W107 is the residue to look at first. It sits in a loop of the target, a putative ubiquitinyl hydrolase 1 from Rosoideae incertae sedis, and its broad aromatic side chain gives a binder something to cover. Next to it lie T110 and K111 in the same loop region, E104 in another loop, and a strand carrying E94, D95, T96 and E97, which is rich in negative charge.

Target sequence: MEKKEEDDLVSGTFTWKIKKFSNLNGDEFYSDIFVVGGFKWRVLLYPKGNKGKTFISMYLDVADSSTLPFGWTRYAQFSFTLVNQLDRILSKTEDTEHEFNANECDWGFTKFMPASEIHDLSKGYLVNDTCLVEANVSVRKRVILKS

The binder is a small helical protein of 84 residues. In the starting model, its helix 3 lays L41, H42 and L45 against W107, while R50 and R53 face the acidic strand. Its helix 4 adds R59, R62, K70 and R74, all positively charged.

Starting binder sequence: RRREERLALLRSGDGSDEELRRELEKVADEFLAEHPEIDDLHEVLNPARRLARRLGFSRKARSLYAAIVKERFRARMAARERAQ

Backbone model:
């Protein structure tokens, strides 16, 4: 029997429904805060790419990082799926893992998808100017030793 | 060290920290050599982490591997800036 390191991970999902996608005029956008494993998270989106890139960028952010104790760390595995609303098999998924900390309180994908692909209405990522992003987060919870 | 023996060590994670680091440095050097064009930390670390998971590295080995890749990538970028 193979022992899995993920036995102490707590998992959760979040779906970000981004309406009026064509009206996103700023450089970066945050989702609502969501909770997995008792921790606050949010998704950070760069619809025009980070720093002049022609890709959509997406990151998982520790939403309350500025309030956490000095030296904090948080291990998580996570994925983003940009949902293809015409054919779910064509959805784009990227996954990674990261030890979050004060110096790297967000992590993700600088080149998630070419911006031209999401704006091509024939591709199925935008329907009624709405984009769907699914986040799956598995975070190591703090062990509470009571017995 | 042969590739098969290296992978067995890195999957188990049972070696000393020094032994694990030495083998992971070899893996990191090989990986970075295969990706000389990458100049963004996320774009190098995410594939490196994906490879380590696919090869079955223990969590300890994957954590150390990511640290080594980051260190080596930053050194590569610094050396390229000095060569201007």
């Amino acid at each position: 029997m193979e022992k899995k390191e993920e036995d102490d991970l707590v998992s959760g999902t979040f779906t970000w429904k981004i309406k009026k996608f064509s009206n996103l005029n700023g450089d970066e956008f945050y989702s609502d805060i969501f909770v997995v494993g008792g921790f606050k998270w949010r998704v950070l989106l760069y619809p025009k790419g980070n720093k002049g890139k022609t890709f959509i960028s997406m990151y998982l952010d520790v939403a309350d990082s500025s309030t956490l104790p000095f030296g904090w760390t948080r291990y998580a595995q996570f994925s983003f799926t940009l949902v293809n609303q015409l054919d779910r098999i064509l959805s784009k998924t990227e996954d990674t893992e990261h030890e979050f900390n004060a110096n790297e309180c967000d992590w993700g994908f600088t080149k998630f998808m070419p911006a031209s692909e999401i704006h091509d209405l024939s591709k199925g990522y935008l329907v009624n100017d709405t984009c769907l992003v699914e986040a799956n987060v598995s975070v190591r919870k703090r062990v509470i030793l009571k017995s | 060290r042969r590739r098969e023996e290296r992978l067995a060590l890195l999957r188990s994670g049972d070696g000393s920290d020094e032994e694990l680091r030495r083998e992971l440095e070899k893996v990191a050097d090989e990986f970075l050599a295969e990706h000389p064009e990458i100049d963004d930390l996320h774009e190098v670390l995410n594939p490196a982490r994906r490879l380590a998971r696919r090869l079955g590295f223990s969590r300890k080995a994957r954590s150390l591997y990511a640290a080594i890749v980051k260190e080596r990538f930053r050194a590569r970028m610094a050396a390229r800036e000095r060569a201007q």

Everything said here about structure and binding is computed from predicted models; none of it has been measured.

Each mutant below is made from the best design so far and compared with it. Before reading each solution, try to answer the problem yourself.

## N46Y + R74K

Problem: On the binder's helix 3, N46 hydrogen-bonds to T96, W107 and the backbone of G108, and packs against T96 and F109. On helix 4, R74 forms a salt bridge with E104. Is the N46Y + R74K mutant worth pursuing for binding?

Solution: No, it is predicted to bind far worse, and the best design so far stays as it is. The model does not settle on a reliable placement, so no new contacts can be read. A likely reason is that tyrosine is much bulkier than asparagine and poorly suited to such a closely surrounded position.

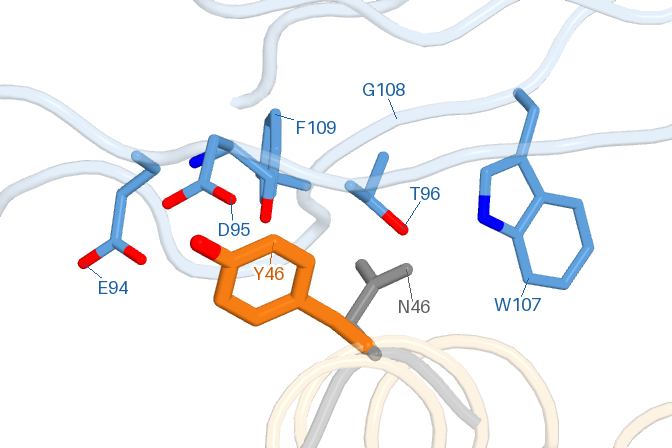
Binder substitution N46Y laid onto the earlier design's pose, with the old side chain gray, the new one orange and target residues including T96, W107, G108 and F109 blue. The close-ups each come from a single predicted structure, whose polar contacts are dashed; some don't hold up in repeat predictions, and the text doesn't count them.

## R49D + R62I

Problem: R49, on helix 3, hydrogen-bonds to H98 and to the backbone of E97, and packs on E97. R62, on helix 4, hydrogen-bonds to Y75 and forms a salt bridge with E97. Is binding to the target lower or higher after R49D + R62I?

Solution: Much lower, by prediction, so neither substitution is kept. The pose is too uncertain to show what D49 and I62 touch. The charges suggest a reason: aspartate brings a negative charge towards E97, which is negative too.

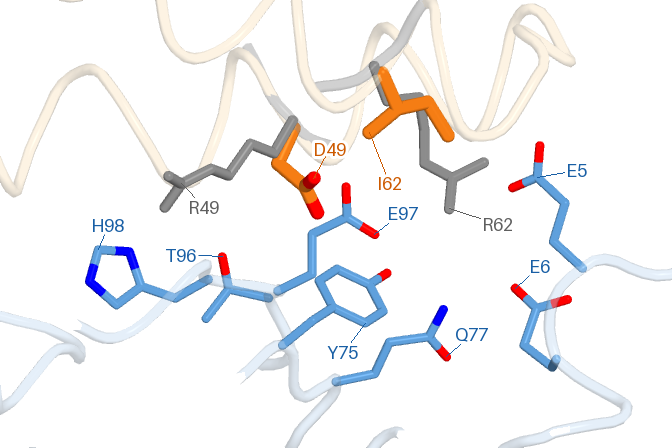
Binder substitutions R49D and R62I laid onto the earlier design's pose, near target residues Y75, E97 and H98.

## R49S + R53Y

Problem: R49 is the same helix 3 arginine, with its contacts to E97 and H98. R53, further along that helix, forms salt bridges with D95 and E97 and packs on T96. Is there any binding benefit from R49S + R53Y?

Solution: None; the pair is a large predicted liability, and the best design so far is unchanged. Again there is no dependable pose from which to list contacts. Probably the loss at R53 matters, since tyrosine has no positive charge to offer D95 and E97, but the mutant does not separate the two substitutions.

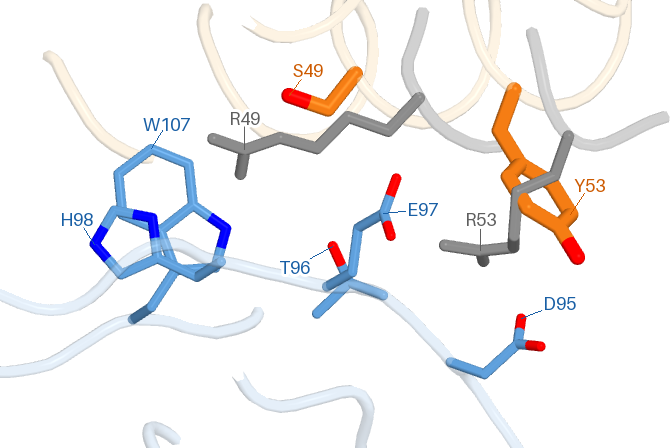
Binder substitutions R49S and R53Y, near target residues D95, T96, E97 and H98.

## E43F + R50Q

Problem: E43, on helix 3, hydrogen-bonds to the backbone of T110 and K111 and packs on both. R50, on the same helix, forms a salt bridge with E94. Suppose we consider E43F + R50Q for the binder. Is it worth it?

Solution: Probably not; binding is predicted to fall sharply, and the best design so far stands. The modelled placement is unreliable, so the new contacts remain unknown. One plausible reason is that phenylalanine's side chain cannot make the hydrogen bonds E43 makes, while glutamine lacks the charge R50 offers E94.

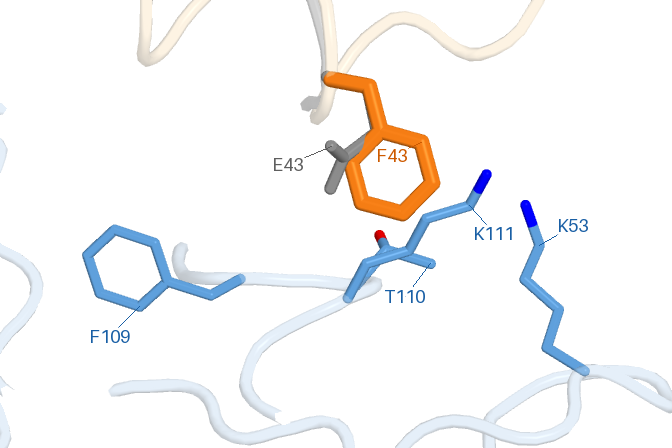
Binder substitution E43F laid onto the earlier design's pose, near target residues F109, T110 and K111.

## D14R + L45V

Problem: D14 lies in a binder loop and has no steady contact with the target. L45, on helix 3, packs on W107. Does binding to the target go down after D14R + L45V?

Solution: No, it is predicted to go up instead, by a plain margin. Both substitutions are carried forward in the new best design so far. R14 still has no steady target contact, and V45 still packs on W107. Elsewhere, H42 gains a hydrogen bond to T110, R49 a salt bridge with E97, and R53 packing on E97. These gains fit the improvement, but they do not show which substitution brings it.

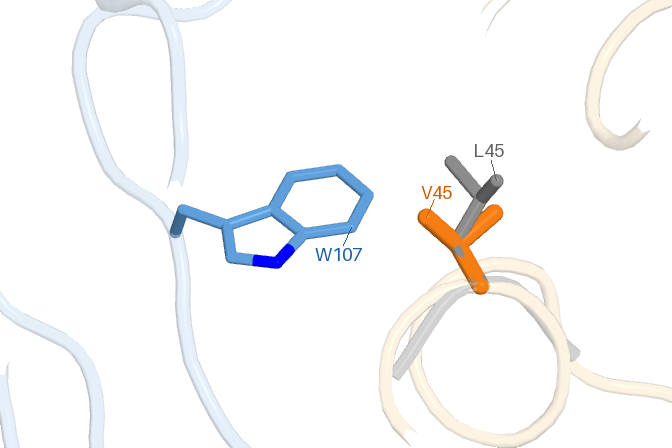
Binder substitution L45V beside target residue W107.

## H42V + E43Y

Problem: H42, on helix 3, packs on Y59, W107 and G108 and hydrogen-bonds to T110. Its neighbour E43 hydrogen-bonds to the backbone of T110 and K111 and packs on K111. Is the H42V + E43Y mutant worth pursuing?

Solution: No, the prediction is for far worse binding, and the best design so far holds. No trustworthy pose emerges to show the replacements at work. Part of the reason may be that tyrosine lacks the negative charge that suits E43 to a place beside K111.

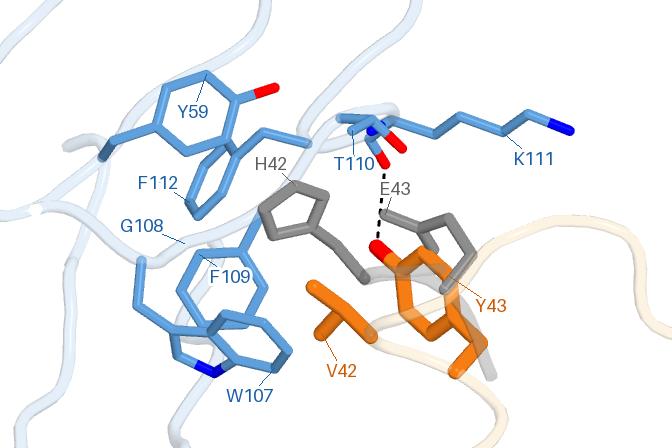
Binder substitutions H42V and E43Y, near target residues Y59, W107, T110 and K111.

## S63R + K70S

Problem: S63, on helix 4, has no steady contact with the target. K70, further along the helix, forms a salt bridge with E104 and packs on W107. Is binding lower or higher after S63R + K70S?

Solution: Lower, according to the prediction, so the best design so far remains. R63 makes only a marginal contact with E99, and S70 has no steady partner on the target. Serine is short and uncharged, so it probably cannot replace what lysine does at E104, though the mutant does not isolate that loss.

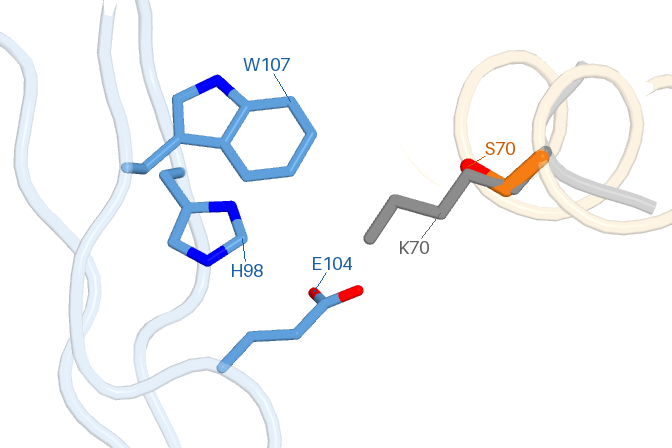
Binder substitution K70S, near target residues H98, E104 and W107.

## R59T + S63R

Problem: R59, on helix 4, packs on Y75 and R140 and forms a salt bridge with E99, although its charge also sits close to the like charge of R140. S63 still has no steady target contact. Does R59T + S63R bring any binding benefit?

Solution: None; it is a predicted liability, and the best design so far is kept. T59 packs on E2, and R63 now forms the salt bridge with E99. That bridge is therefore moved rather than lost. What does disappear is the packing of R53 and R62 on E97, which may account for the drop.

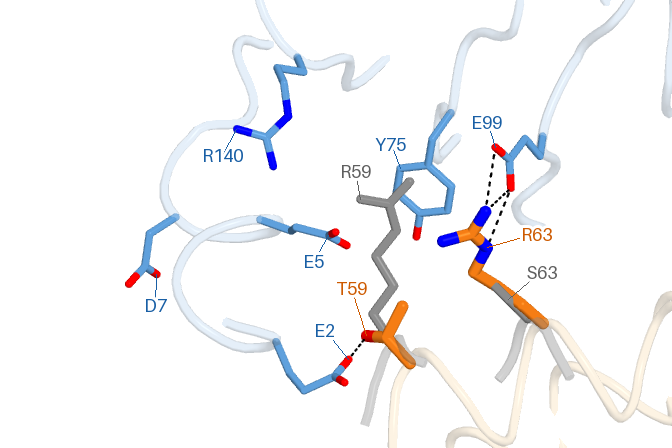
Binder substitutions R59T and S63R, near target residues E2, Y75, E99 and R140.

## E43R + R74K

Problem: E43 hydrogen-bonds to the backbone of T110 and K111 and packs on K111. R74, on helix 4, forms a salt bridge with E104. Would E43R + R74K be worth trying in the binder?

Solution: Probably not; a large fall in binding is predicted, and the best design so far does not change. The model gives no firm pose for either new side chain. The likely trouble is at position 43, where arginine brings a positive charge up to the positive K111.

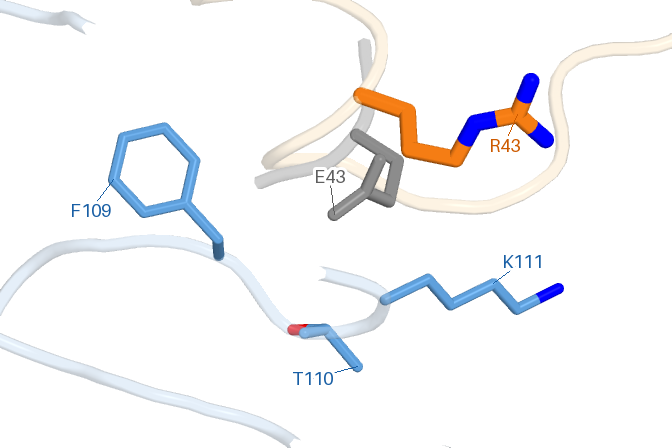
Binder substitution E43R, near target residues F109, T110 and K111.

## E43R + R53K

Problem: E43 has the same contacts with T110 and K111. R53, on helix 3, forms a salt bridge with D95 and packs on E97. After E43R + R53K, does binding to the target go down?

Solution: Yes, it is predicted to go down, and by a lot, so the best design so far carries on. Once more the pose cannot be trusted to show contacts. Repulsion between R43 and K111 is again a reasonable suspect, since lysine at position 53 at least keeps the positive charge.

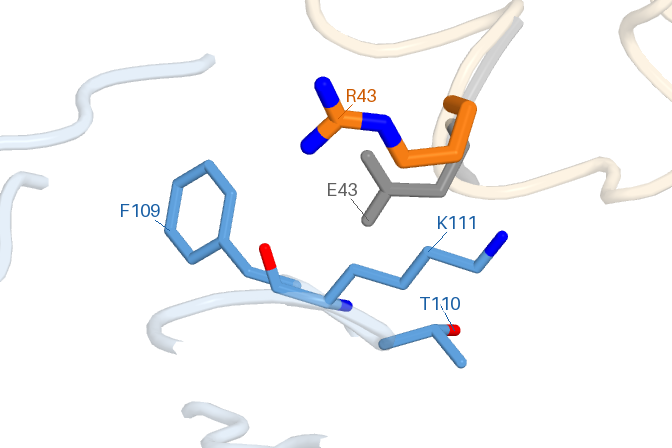
Binder substitution E43R laid onto the earlier design's pose, near target residues F109, T110 and K111.

## R1M + R49I

Problem: R1, at the start of the binder, has no steady target contact. R49, on helix 3, packs on E97, forms a salt bridge with it and hydrogen-bonds to its backbone. Is the R1M + R49I mutant worth pursuing for binding?

Solution: Yes, it is predicted to bind far better. Both substitutions join D14R and L45V in the new best design so far. M1 still touches nothing steadily, while I49 keeps only the packing on E97. R53 gains a salt bridge with E97, and R50 loses a hydrogen bond to the backbone of D95. The contacts do not fully explain so large a gain; perhaps R49's charge is dispensable with other arginines close to E97.

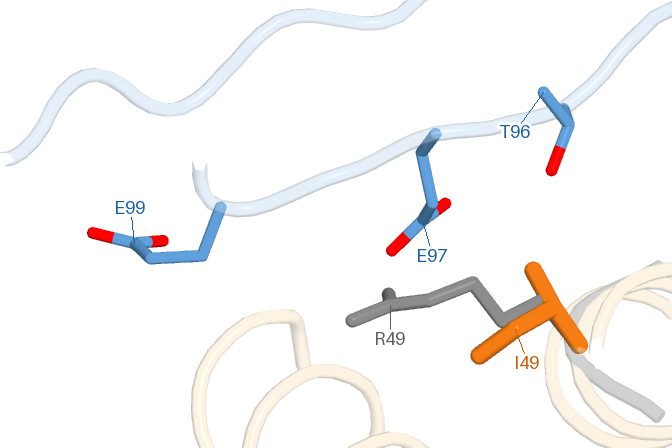
Binder substitution R49I, near target residues T96, E97 and E99.

## I49K + K70S

Problem: I49 packs on E97. K70, on helix 4, packs on E104 and W107 and forms a salt bridge with E104. Is binding lower or higher after I49K + K70S?

Solution: Lower, by prediction, and the best design so far stays. K49 packs on E97 and hydrogen-bonds to its backbone and to H98, but S70 has no steady contact. N46 also loses its packing on T96 and F109, and R50 its salt bridge with E94. The new polar contacts evidently do not make up for these losses in the model, whichever substitution causes them.

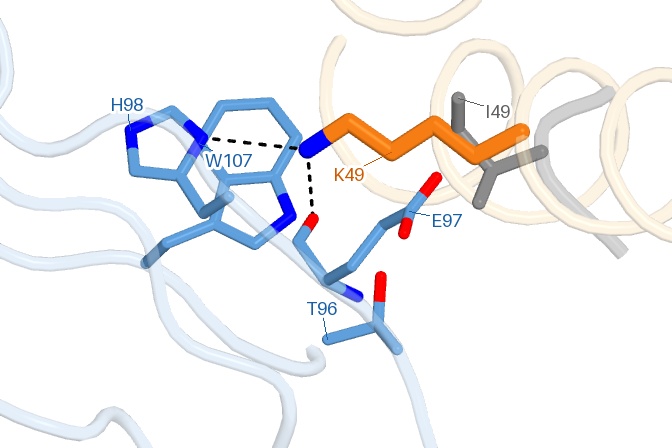
Binder substitution I49K, near target residues T96, E97, H98 and W107.

## L41M + V45A

Problem: L41 and V45, both on helix 3, pack on W107. Is there any binding benefit from L41M + V45A?

Solution: No benefit and no harm; predicted binding is about the same, so the best design so far is kept. M41 and A45 both still pack on W107. N46 adds packing there too, and R53 gains a salt bridge with D95. The likely reason is that all four side chains are nonpolar and suit an aromatic surface.

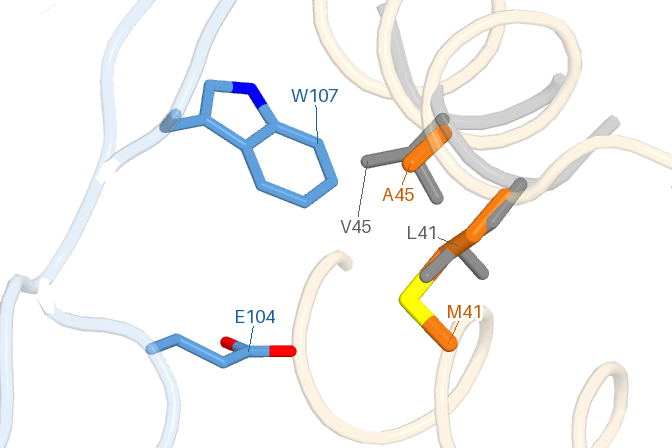
Binder substitutions L41M and V45A, near target residues E104 and W107.

## R59Y + R62H

Problem: R59 packs on E5 and Y75, and its backbone hydrogen-bonds to E5. R62, on the same helix 4, forms salt bridges with E6 and E97, hydrogen-bonds to Y75 and packs on E97. What should we expect of R59Y + R62H in the binder?

Solution: Probably nothing good; binding is predicted to fall heavily, and the best design so far remains. Y59 makes only slight contact with E5 and R140, and H62 keeps a single hydrogen bond to E97. R53 gains a salt bridge with D95, which does not rescue the mutant. Losing two strong positive charges near acidic residues is a probable reason.

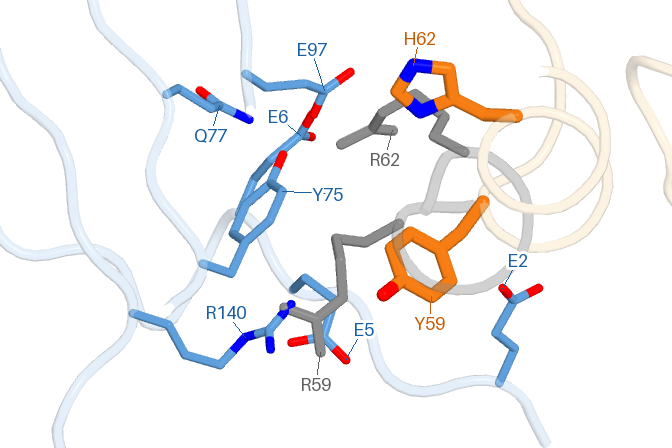
Binder substitutions R59Y and R62H, near target residues E5, E6, Y75, E97 and R140.

## H42N + R74K

Problem: H42 packs on Y59, W107 and G108 and hydrogen-bonds to T110. R74 forms a salt bridge with E104. Does binding to the target go down after H42N + R74K?

Solution: No, it is predicted to stay about level, and the best design so far is retained. N42 still packs on W107 and G108 and hydrogen-bonds to the backbone of G108, though K74 has no steady contact. Asparagine is polar, like histidine, which may be why position 42 tolerates it.

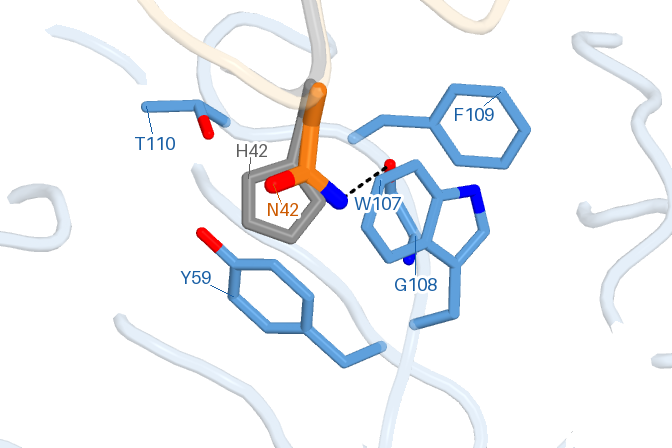
Binder substitution H42N, near target residues Y59, W107, G108 and T110.

## R53K + R74K

Problem: R53, on helix 3, forms a salt bridge with E97, and R74, on helix 4, forms one with E104. Is the R53K + R74K mutant worth pursuing?

Solution: Not for binding; the prediction is essentially unchanged, and the best design so far stays. K53 forms its salt bridge with D95 instead of E97, while K74 has no steady contact. R59 gains a hydrogen bond to the backbone of E5 and a salt bridge with D8. Lysine keeps the positive charge of arginine, which probably explains the tolerance at position 53.

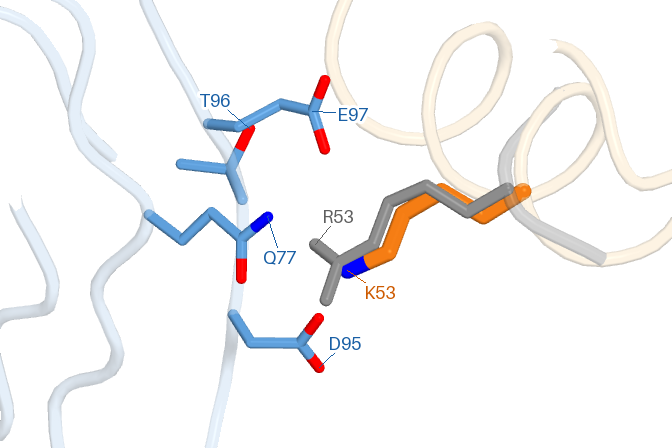
Binder substitution R53K, near target residues D95, T96 and E97.

## What this target wants from a binder

The overall best design carries R1M, D14R, L45V and R49I, and is predicted to bind far better than the start.

Final binder sequence: MRREERLALLRSGRGSDEELRRELEKVADEFLAEHPEIDDLHEVVNPAIRLARRLGFSRKARSLYAAIVKERFRARMAARERAQ

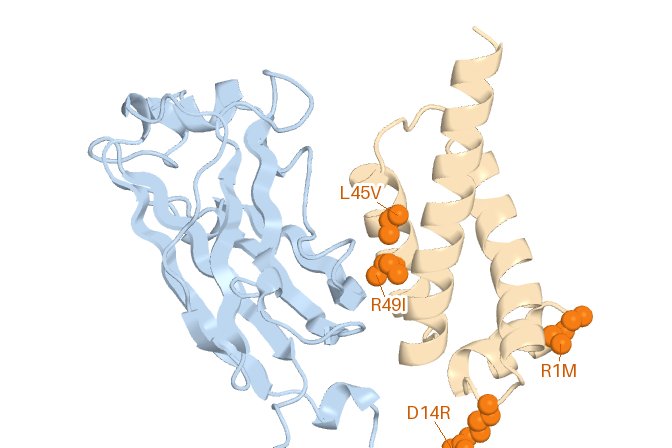
The whole final complex, with the target pale blue, the binder pale orange and the side chains that differ from the start shown as orange spheres.

What do the predictions favor? Around W107, they favor modest nonpolar side chains at binder positions 41 and 45, with some freedom of size. Position 42 accepts histidine or asparagine; valine appears only in a failing pair, so its own effect is unclear.

Position 43 favors glutamate, facing T110 and K111. Phenylalanine, tyrosine and arginine all come with large predicted losses, always beside another substitution. Asparagine at 46 also looks worth keeping: tyrosine fares badly there alongside R74K, a change that is tolerated in two other pairs.

Facing the acidic strand, position 53 favors a positive charge, and lysine can serve. Arginine at 50, 59 and 62 is best left alone, although no substitution there is tested singly. Position 49 is the exception: isoleucine is in the strongly improved design, while aspartate, serine and lysine all sit in weaker mutants.

Near E104, lysine at 70 seems useful, since both mutants with serine there are predicted to bind worse. Arginine at 74 looks less critical. The things to avoid, then, are positive charge beside K111, negative charge beside E97, and the assumption that every added polar contact improves predicted binding.